A two-helix minibinder for a putative pterin-4-alpha-carbinolamine dehydratase

The starting design is a 94-residue minibinder that lays two helices against a mostly helical face of its target, a putative pterin-4-alpha-carbinolamine dehydratase from Alteromonas mediterranea. All structures and binding outcomes here come from calculation, not experiment.

Target sequence: MATKLVESEIENKLEALNALITDDTPWERSGDSIKKTFTFKSFIRAFGWMSQMAIWAEKLKHHPEWFNVYNKVEVTLTTHDAGGLTELDFSLAEKMEKFK

Starting design: SITERIIAELERQIAEVLAKIFKHDNHILALEAQIDGLENSGDANSPETQGKIRAKQAKIDAHLDIVIDLFTELFGLMELLFKNWRKLAAERAQ

Predicted complex (target, then binder):
């Protein structure tokens, strides 16, 4: 079971994650979550990317909360069982950035 | 292990199928841009321009038919991947 991160760990991981981004949209802390809206060139690209992330989510046994409209995917990552953010949230976010 | 090698091959095939989906999407996007240009032209309503638009739409439809098949293949590969992940976990628990 993943361990809830302390605030200093969250700050460091969020900074490292945002150093990976290739667009102008950083991940933002929202309470016990981190959030980002991804925008793609088309619905096909958005859904293809979601399908690839579904594979990573299943491999990590950690799944996102997300909402898709056409070429936009609103992502929220948190670890409900830990009551906050864990390494799994950041691991999945890194895959989301790597494969965008 | 044999299961690990199967998983690696499935991962390669999934990546290849995704690349094909995105390649066809690039063609669709280019054709859509060409149609937009024709629709905004000064002769958009001419029979010749409308014929070009219809021809490009037919090409988009052909790409979409291929993308449908590729997504079908992708989900089949994902099902096999998840099955082999479960098999590997069972092997490692022995």
């Amino acid at each position: 079971m993943a361990t809830k991160l302390v605030e200093s760990e969250i700050e460091n991981k969020l900074e490292a994650l945002n150093a990976l981004i290739t667009d102008d949209t950083p991940w933002e802390r929202s309470g016990d979550s981190i959030k980002k809206t991804f925008t793609f060139k088309s619905f096909i690209r958005a859904f293809g990317w979601m399908s690839q992330m579904a594979i990573w989510a299943e491999k990590l046994k950690h799944h996102p909360e997300w909402f898709n409209v056409y070429n936009k995917v609103e992502v929220t990552l948190t670890t409900h069982d830990a009551g906050g953010l864990t390494e799994l949230d950041f691991s999945l976010a890194e895959k989301m950035e790597k494969f965008k | 292990s044999i299961t690990e090698r199967i998983i690696a091959e499935l991962e390669r095939q999934i990546a290849e199928v995704l690349a094909k989906i995105f390649k066809h999407d690039n063609h669709i996007l280019a054709l859509e841009a060409q149609i937009d240009g024709l629709e905004n032209s000064g002769d958009a309503n001419s029979p010749e321009t409308q014929g070009k638009i219809r021809a490009k739409q037919a090409k988009i439809d052909a790409h979409l038919d291929i993308v449908i098949d590729l997504f079908t293949e992708l989900f089949g590969l994902m099902e096999l991947l998840f099955k082999n992940w479960r098999k590997l976990a069972a092997e490692r628990a022995q």

The binder's I14, L18 and F22 on helix 1, with V67, F71, F75, M78, F82 and W85 on helix 2, cover a largely nonpolar strip around target I44, F47, G48 and I55. At either end, binder D25 and E11 form salt bridges with target R45 and K59, respectively. All mutations are in the binder.

Step 1 makes I14V, F22Y, N26D and W85F, and predicted binding is much stronger. Y22 keeps the packing on target R45 and G48 and adds a hydrogen bond to the target's W49 backbone. D26 replaces a neutral hydrogen bond with salt bridges to target K41 and R45. The smaller V14 and F85 keep their predecessors' partners, while M78 gains target S51 and L81 gains target I55. The four mutations share the credit and define the working design.

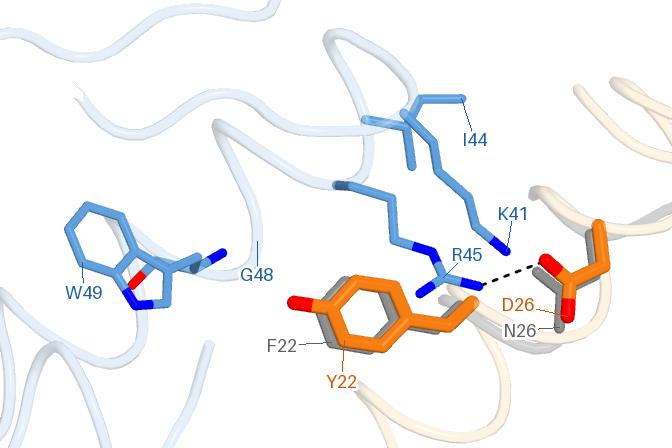
F22Y and N26D beside target K41, R45 and W49, with old side chains gray, new ones orange and target residues blue. Here and below, any dashes link polar atoms that lie close in one sampled model; the text goes by what most predictions agree on, which may be fewer bonds.

Step 2, with H27K, A55E, D69E and F85W, ranks far lower. Only position 85 has steady target contacts: phenylalanine lies against target I55, E58 and K59, whereas tryptophan keeps just K59. The larger ring may fit poorly, though the other mutations could contribute.

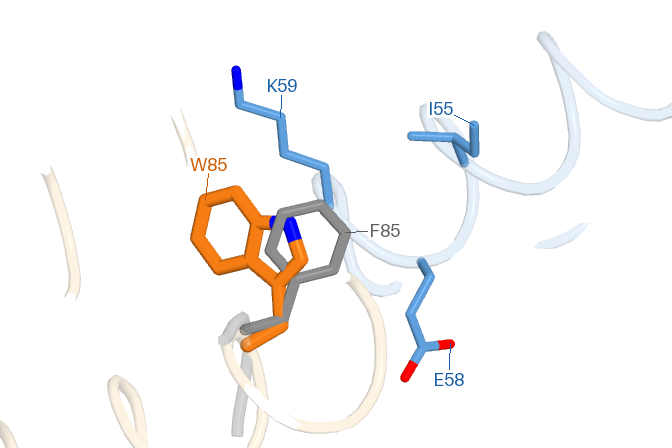
F85W beside target I55, E58 and K59.

Step 3 combines D26N, E32Q and F85W and is strongly disfavored by the calculation. The binder cannot be placed reliably, so its new contacts are unknown. Removing the charge that pairs with target K41 and R45 is a plausible cost, as is restoring tryptophan.

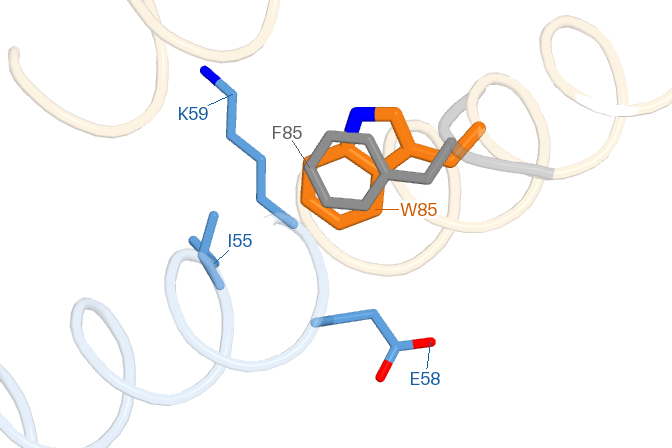
F85W near target I55, E58 and K59.

In step 4, Y22W, D25T, L29Q and L64I make predicted binding much weaker, with no dependable pose. Tryptophan lacks tyrosine's hydroxyl, and threonine lacks the carboxylate that suits target S42 and R45, so this polar patch probably suffers.

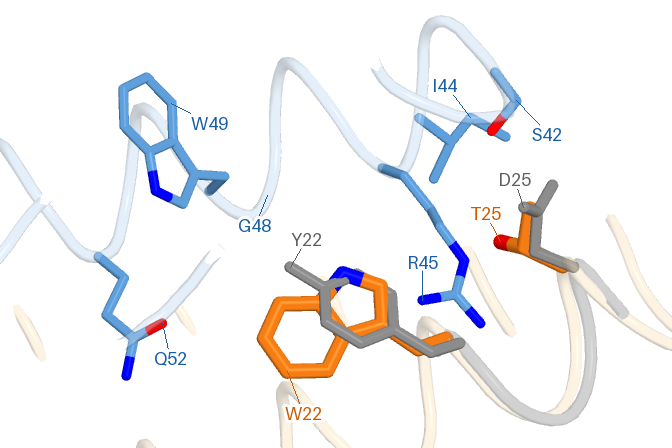
Y22W and D25T with target S42, R45 and W49.

Step 5 tries L18T, M78H and L81F, a set predicted to be very harmful. The resulting pose is uncertain. L18 had covered target G48 and Q52, and M78 target S51 and I55. More polar replacements may tolerate burial poorly, while F81 may crowd target I55.

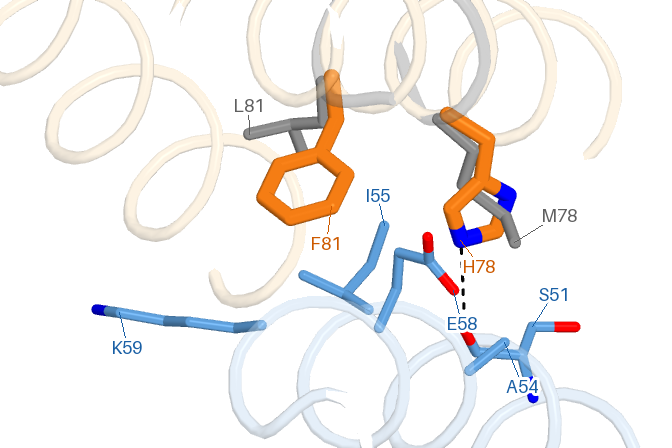
M78H and L81F with target S51, I55 and E58.

With D25V, L74N and M78Q, step 6 ranks much lower and yields no trustworthy placement. Valine's side chain cannot keep D25's bonds to target S42 and R45, and two amides replace nonpolar side chains near target S51. Either change could be costly.

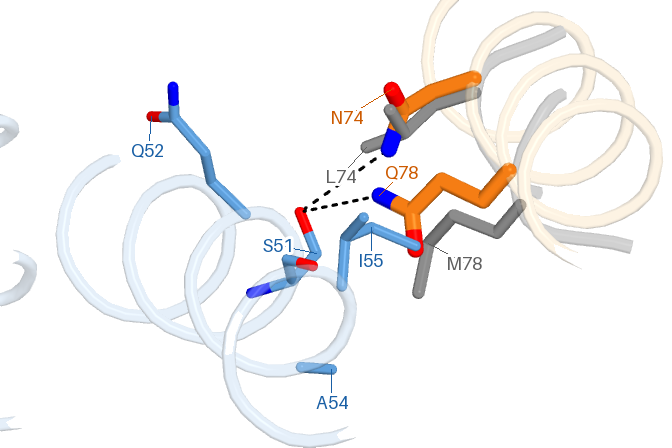
M78Q and L74N near target S51 and I55.

Step 7 introduces D25W, D26L and F85Y, which the calculation heavily disfavors. No reliable contacts emerge, but both acids facing target R45 become hydrophobic, a likely mismatch for this basic patch.

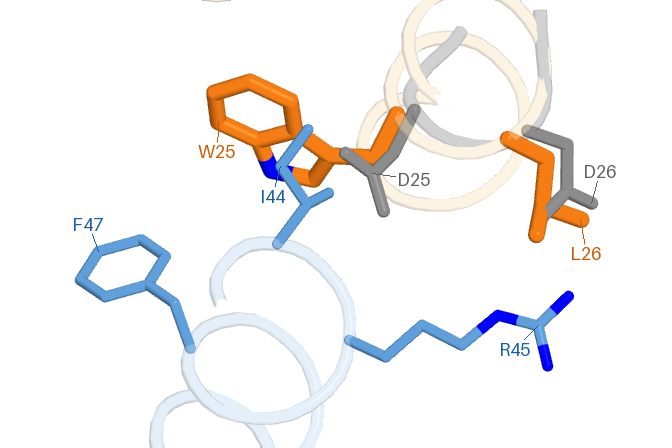
D25W and D26L near target I44, R45 and F47, with the old binder laid onto the new pose.

Step 8 makes R5A, V14I and I68V, and predicted binding is far weaker. Positions 5 and 68 have no lasting target contacts. I14 still meets target I55, but F85 loses that contact, while V67 regains target I44. The extra carbon may shift how the helices sit.

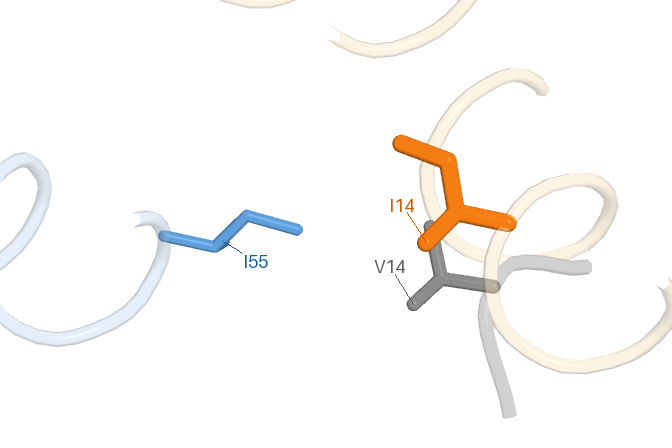
V14I beside target I55.

Step 9, with V14I, A15D and L64D, ranks lower. D15 only grazes target Q52, and position 64 loses its faint contact with target I44. Again F85 leaves target I55 and V67 gains target I44. The repeated shift points toward V14I, although it is never tested alone.

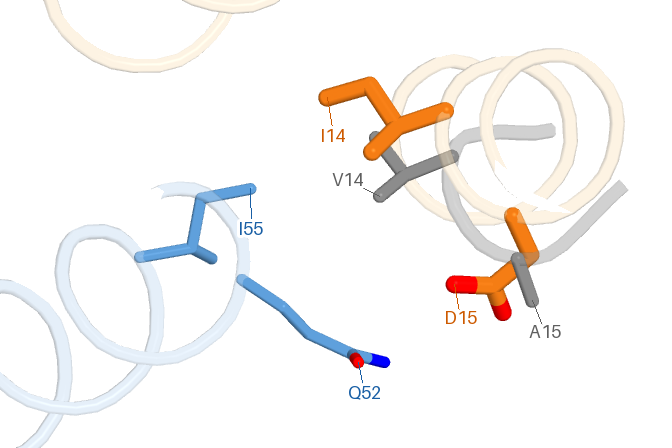
V14I and A15D beside target Q52 and I55.

Step 10, with G37A, L64N and A89D, ranks higher. Where alanine only brushed target K61, D89 forms a salt bridge, plausibly extending the interface. N64 stays in light contact with target I44, and V67 packs there again, so that contact is not itself a sign of trouble. A37 has no steady target partner but may stabilize its helix. All three join the working design.

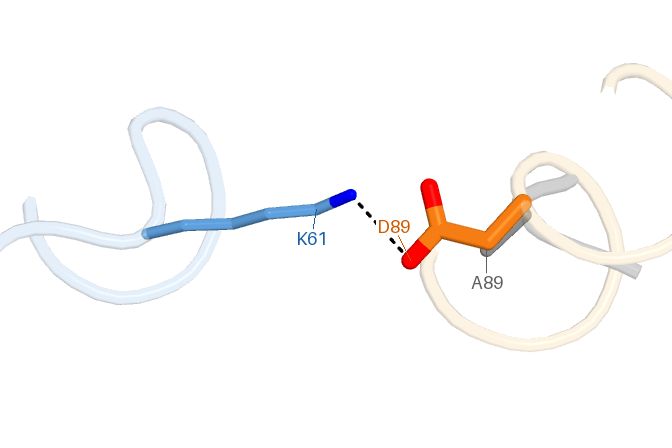
A89D beside target K61.

In step 11, E11Y, Y22E, L29E and F85M are predicted to be very harmful. Y11 trades the salt bridge to target K59 for packing, and E22 loses target G48 and the W49 backbone bond. E29 only skims target K41, while M85 misses target I55. New contacts, D25 with target R45 and F82 with target A54, apparently cannot compensate.

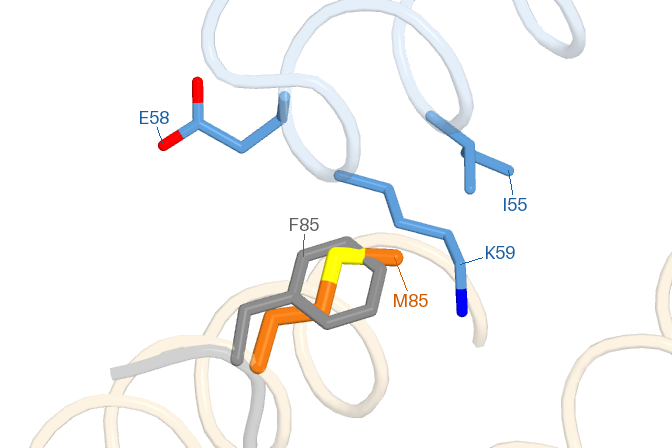
F85M with target I55, E58 and K59.

Step 12 makes the reversions Y22F, D26N and D89A, and predicted binding is weaker. F22 packs as tyrosine did but loses the bond to target W49, and A89 loses the bridge to target K61. Position 26 has only marginal contacts in both models, so the other two reversions offer the clearer explanation.

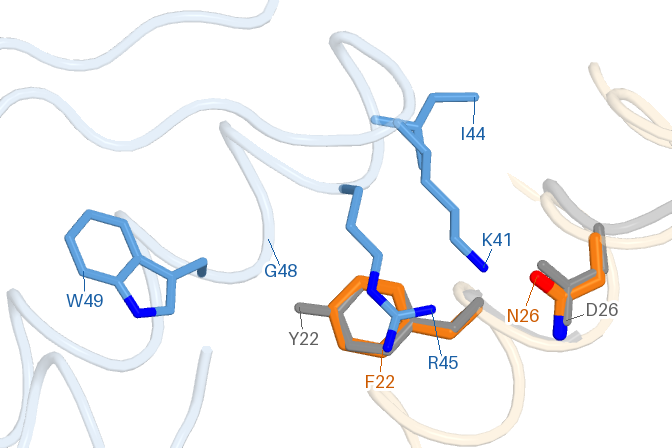
Y22F and D26N with target K41, R45 and W49.

Step 13 brings L18Y, I21M, D25L and M78L and ranks far lower, without a credible pose. Tyrosine may be too bulky where L18 lies close to target G48, and leucine cannot replace D25's hydrogen bond to target S42.

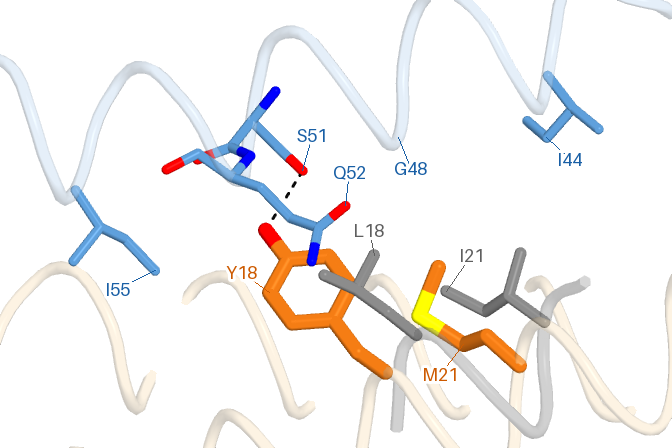
L18Y and I21M near target I44, G48 and Q52.

E11Y, F71H and F75M, in step 14, are strongly disfavored by the calculation. F71 spanned target I44, F47 and G48; histidine keeps only F47, which M75 no longer covers. Y11 reaches target Q52 and F99 but gives up target K59. Y22 also loses its hydrogen bond, and V67 and F85 lose packing, suggesting a disturbance across the interface.

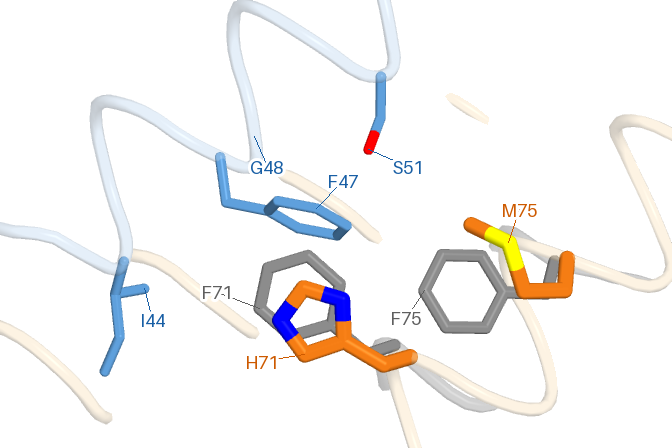
F71H and F75M with target I44, F47 and S51.

Step 15 tries Y22D, L29Q and F71Y, giving much weaker predicted binding. D22 gains a salt bridge to target R45, and Y71 hydrogen-bonds to the backbone of target I44 and G48. However, position 22 loses target G48 and W49, and Q29 scarcely reaches target K41. The added polar bonds seem a poor exchange for what is lost.

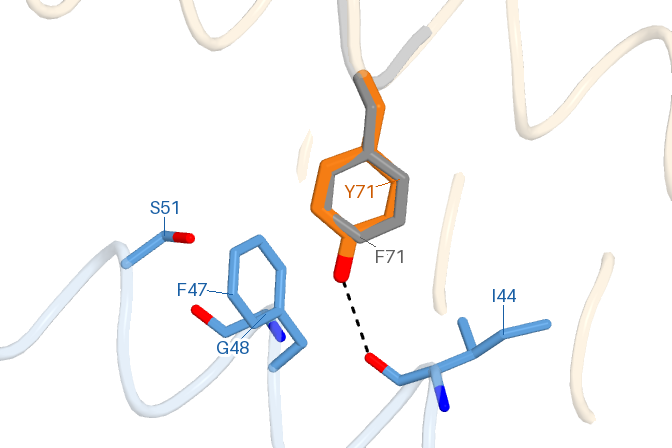
F71Y beside target I44, F47 and G48.

Step 16 makes R5L, A15E and Q34E and ranks slightly higher. E15 lightly touches target Q52 and F99, and the other two have no steady partners, so the contacts do not really explain the gain. The working design takes all three.

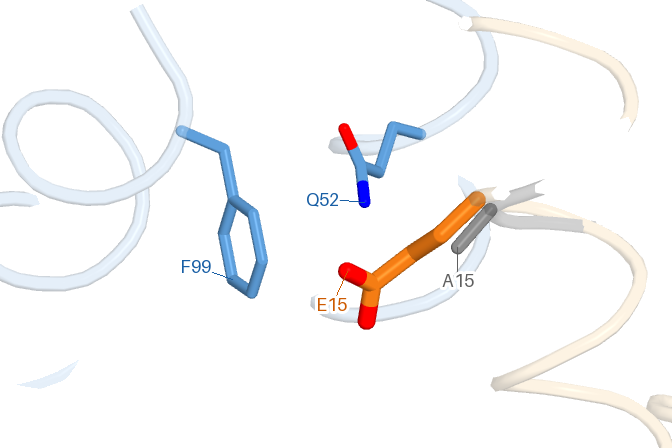
A15E near target Q52 and F99.

Step 17 combines D26R, I28V, N64W and V67I and is predicted to be very harmful. In the working design D26 bridges to target R45; arginine makes no steady contact and is probably repelled. W64 rests on target I44, but positions 28 and 67 withdraw from it, L29 loses target K41, and F71 loses target G48.

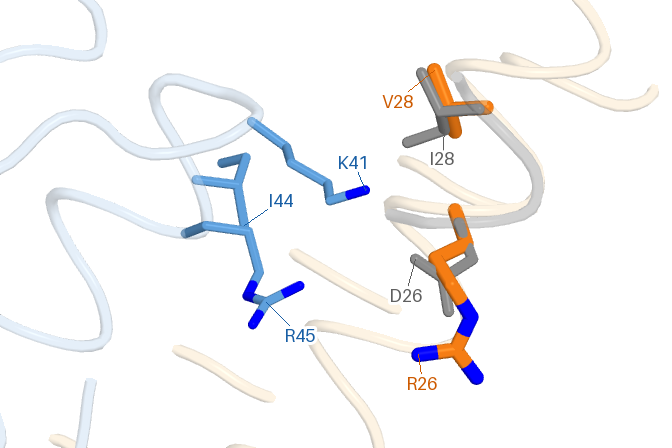
D26R and I28V with target K41, I44 and R45.

With D25T, V67L, F71T and F85A, step 18 ranks far lower, and its pose is unresolved. Small side chains replace the rings covering target F47 and I55, likely stripping packing from both ends of the nonpolar strip, and D25's carboxylate goes too.

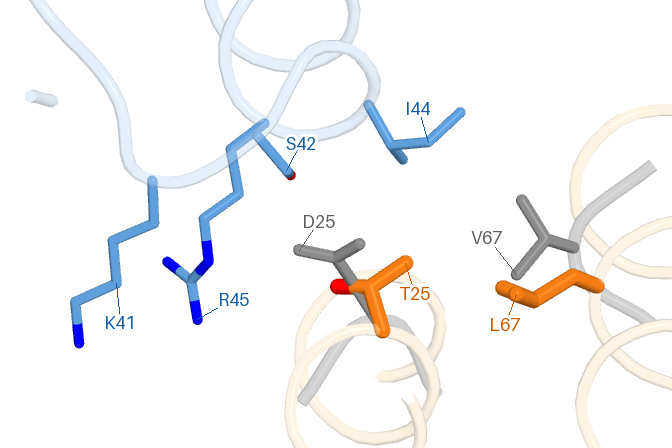
D25T and V67L near target S42, I44 and R45.

Step 19 makes N64A, F75L and F82L, and predicted binding is much weaker. L75 loses target F47, L82 keeps target E58 but loses target I55, and A64 leaves target I44. F71 and M78 also lose some packing. Leucine is hydrophobic but appears to lack the reach of these rings.

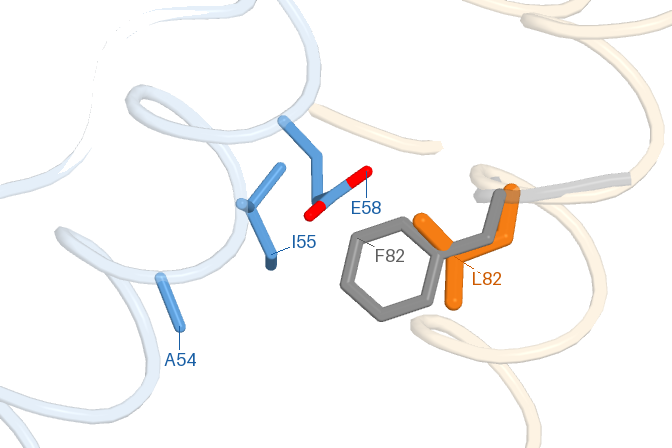
F82L beside target A54, I55 and E58.

The best design is the one from step 16, which ranks far above the start and carries R5L, I14V, A15E, F22Y, N26D, Q34E, G37A, L64N, W85F and A89D.

Final design: SITELIIAELERQVEEVLAKIYKHDDHILALEAEIDALENSGDANSPETQGKIRAKQAKIDAHNDIVIDLFTELFGLMELLFKNFRKLDAERAQ

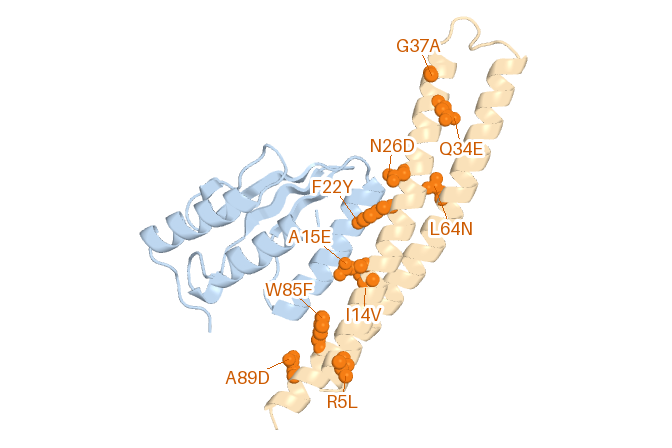
The final complex, with the target pale blue, the binder pale orange and side chains that differ from the start as orange spheres.

The predictions favor a hydrophobic center flanked by acidic side chains, though every preference is inferred from grouped mutations. In the center they favor phenylalanines at binder positions 71 and 75 over target F47, leucine at 18 over target G48, and binder V14, M78, L81, F82 and F85 around target I55. Tyrosine suits position 22, where it both packs and bonds to the target's W49 backbone. At the edges, they favor binder D25, D26 and L29 facing target S42, R45 and K41, respectively, and binder E11 and D89 pairing with target K59 and K61. They disfavor sets that remove those acids, shrink the central rings or make the packing residues polar, or add bulk at positions 14 and 85.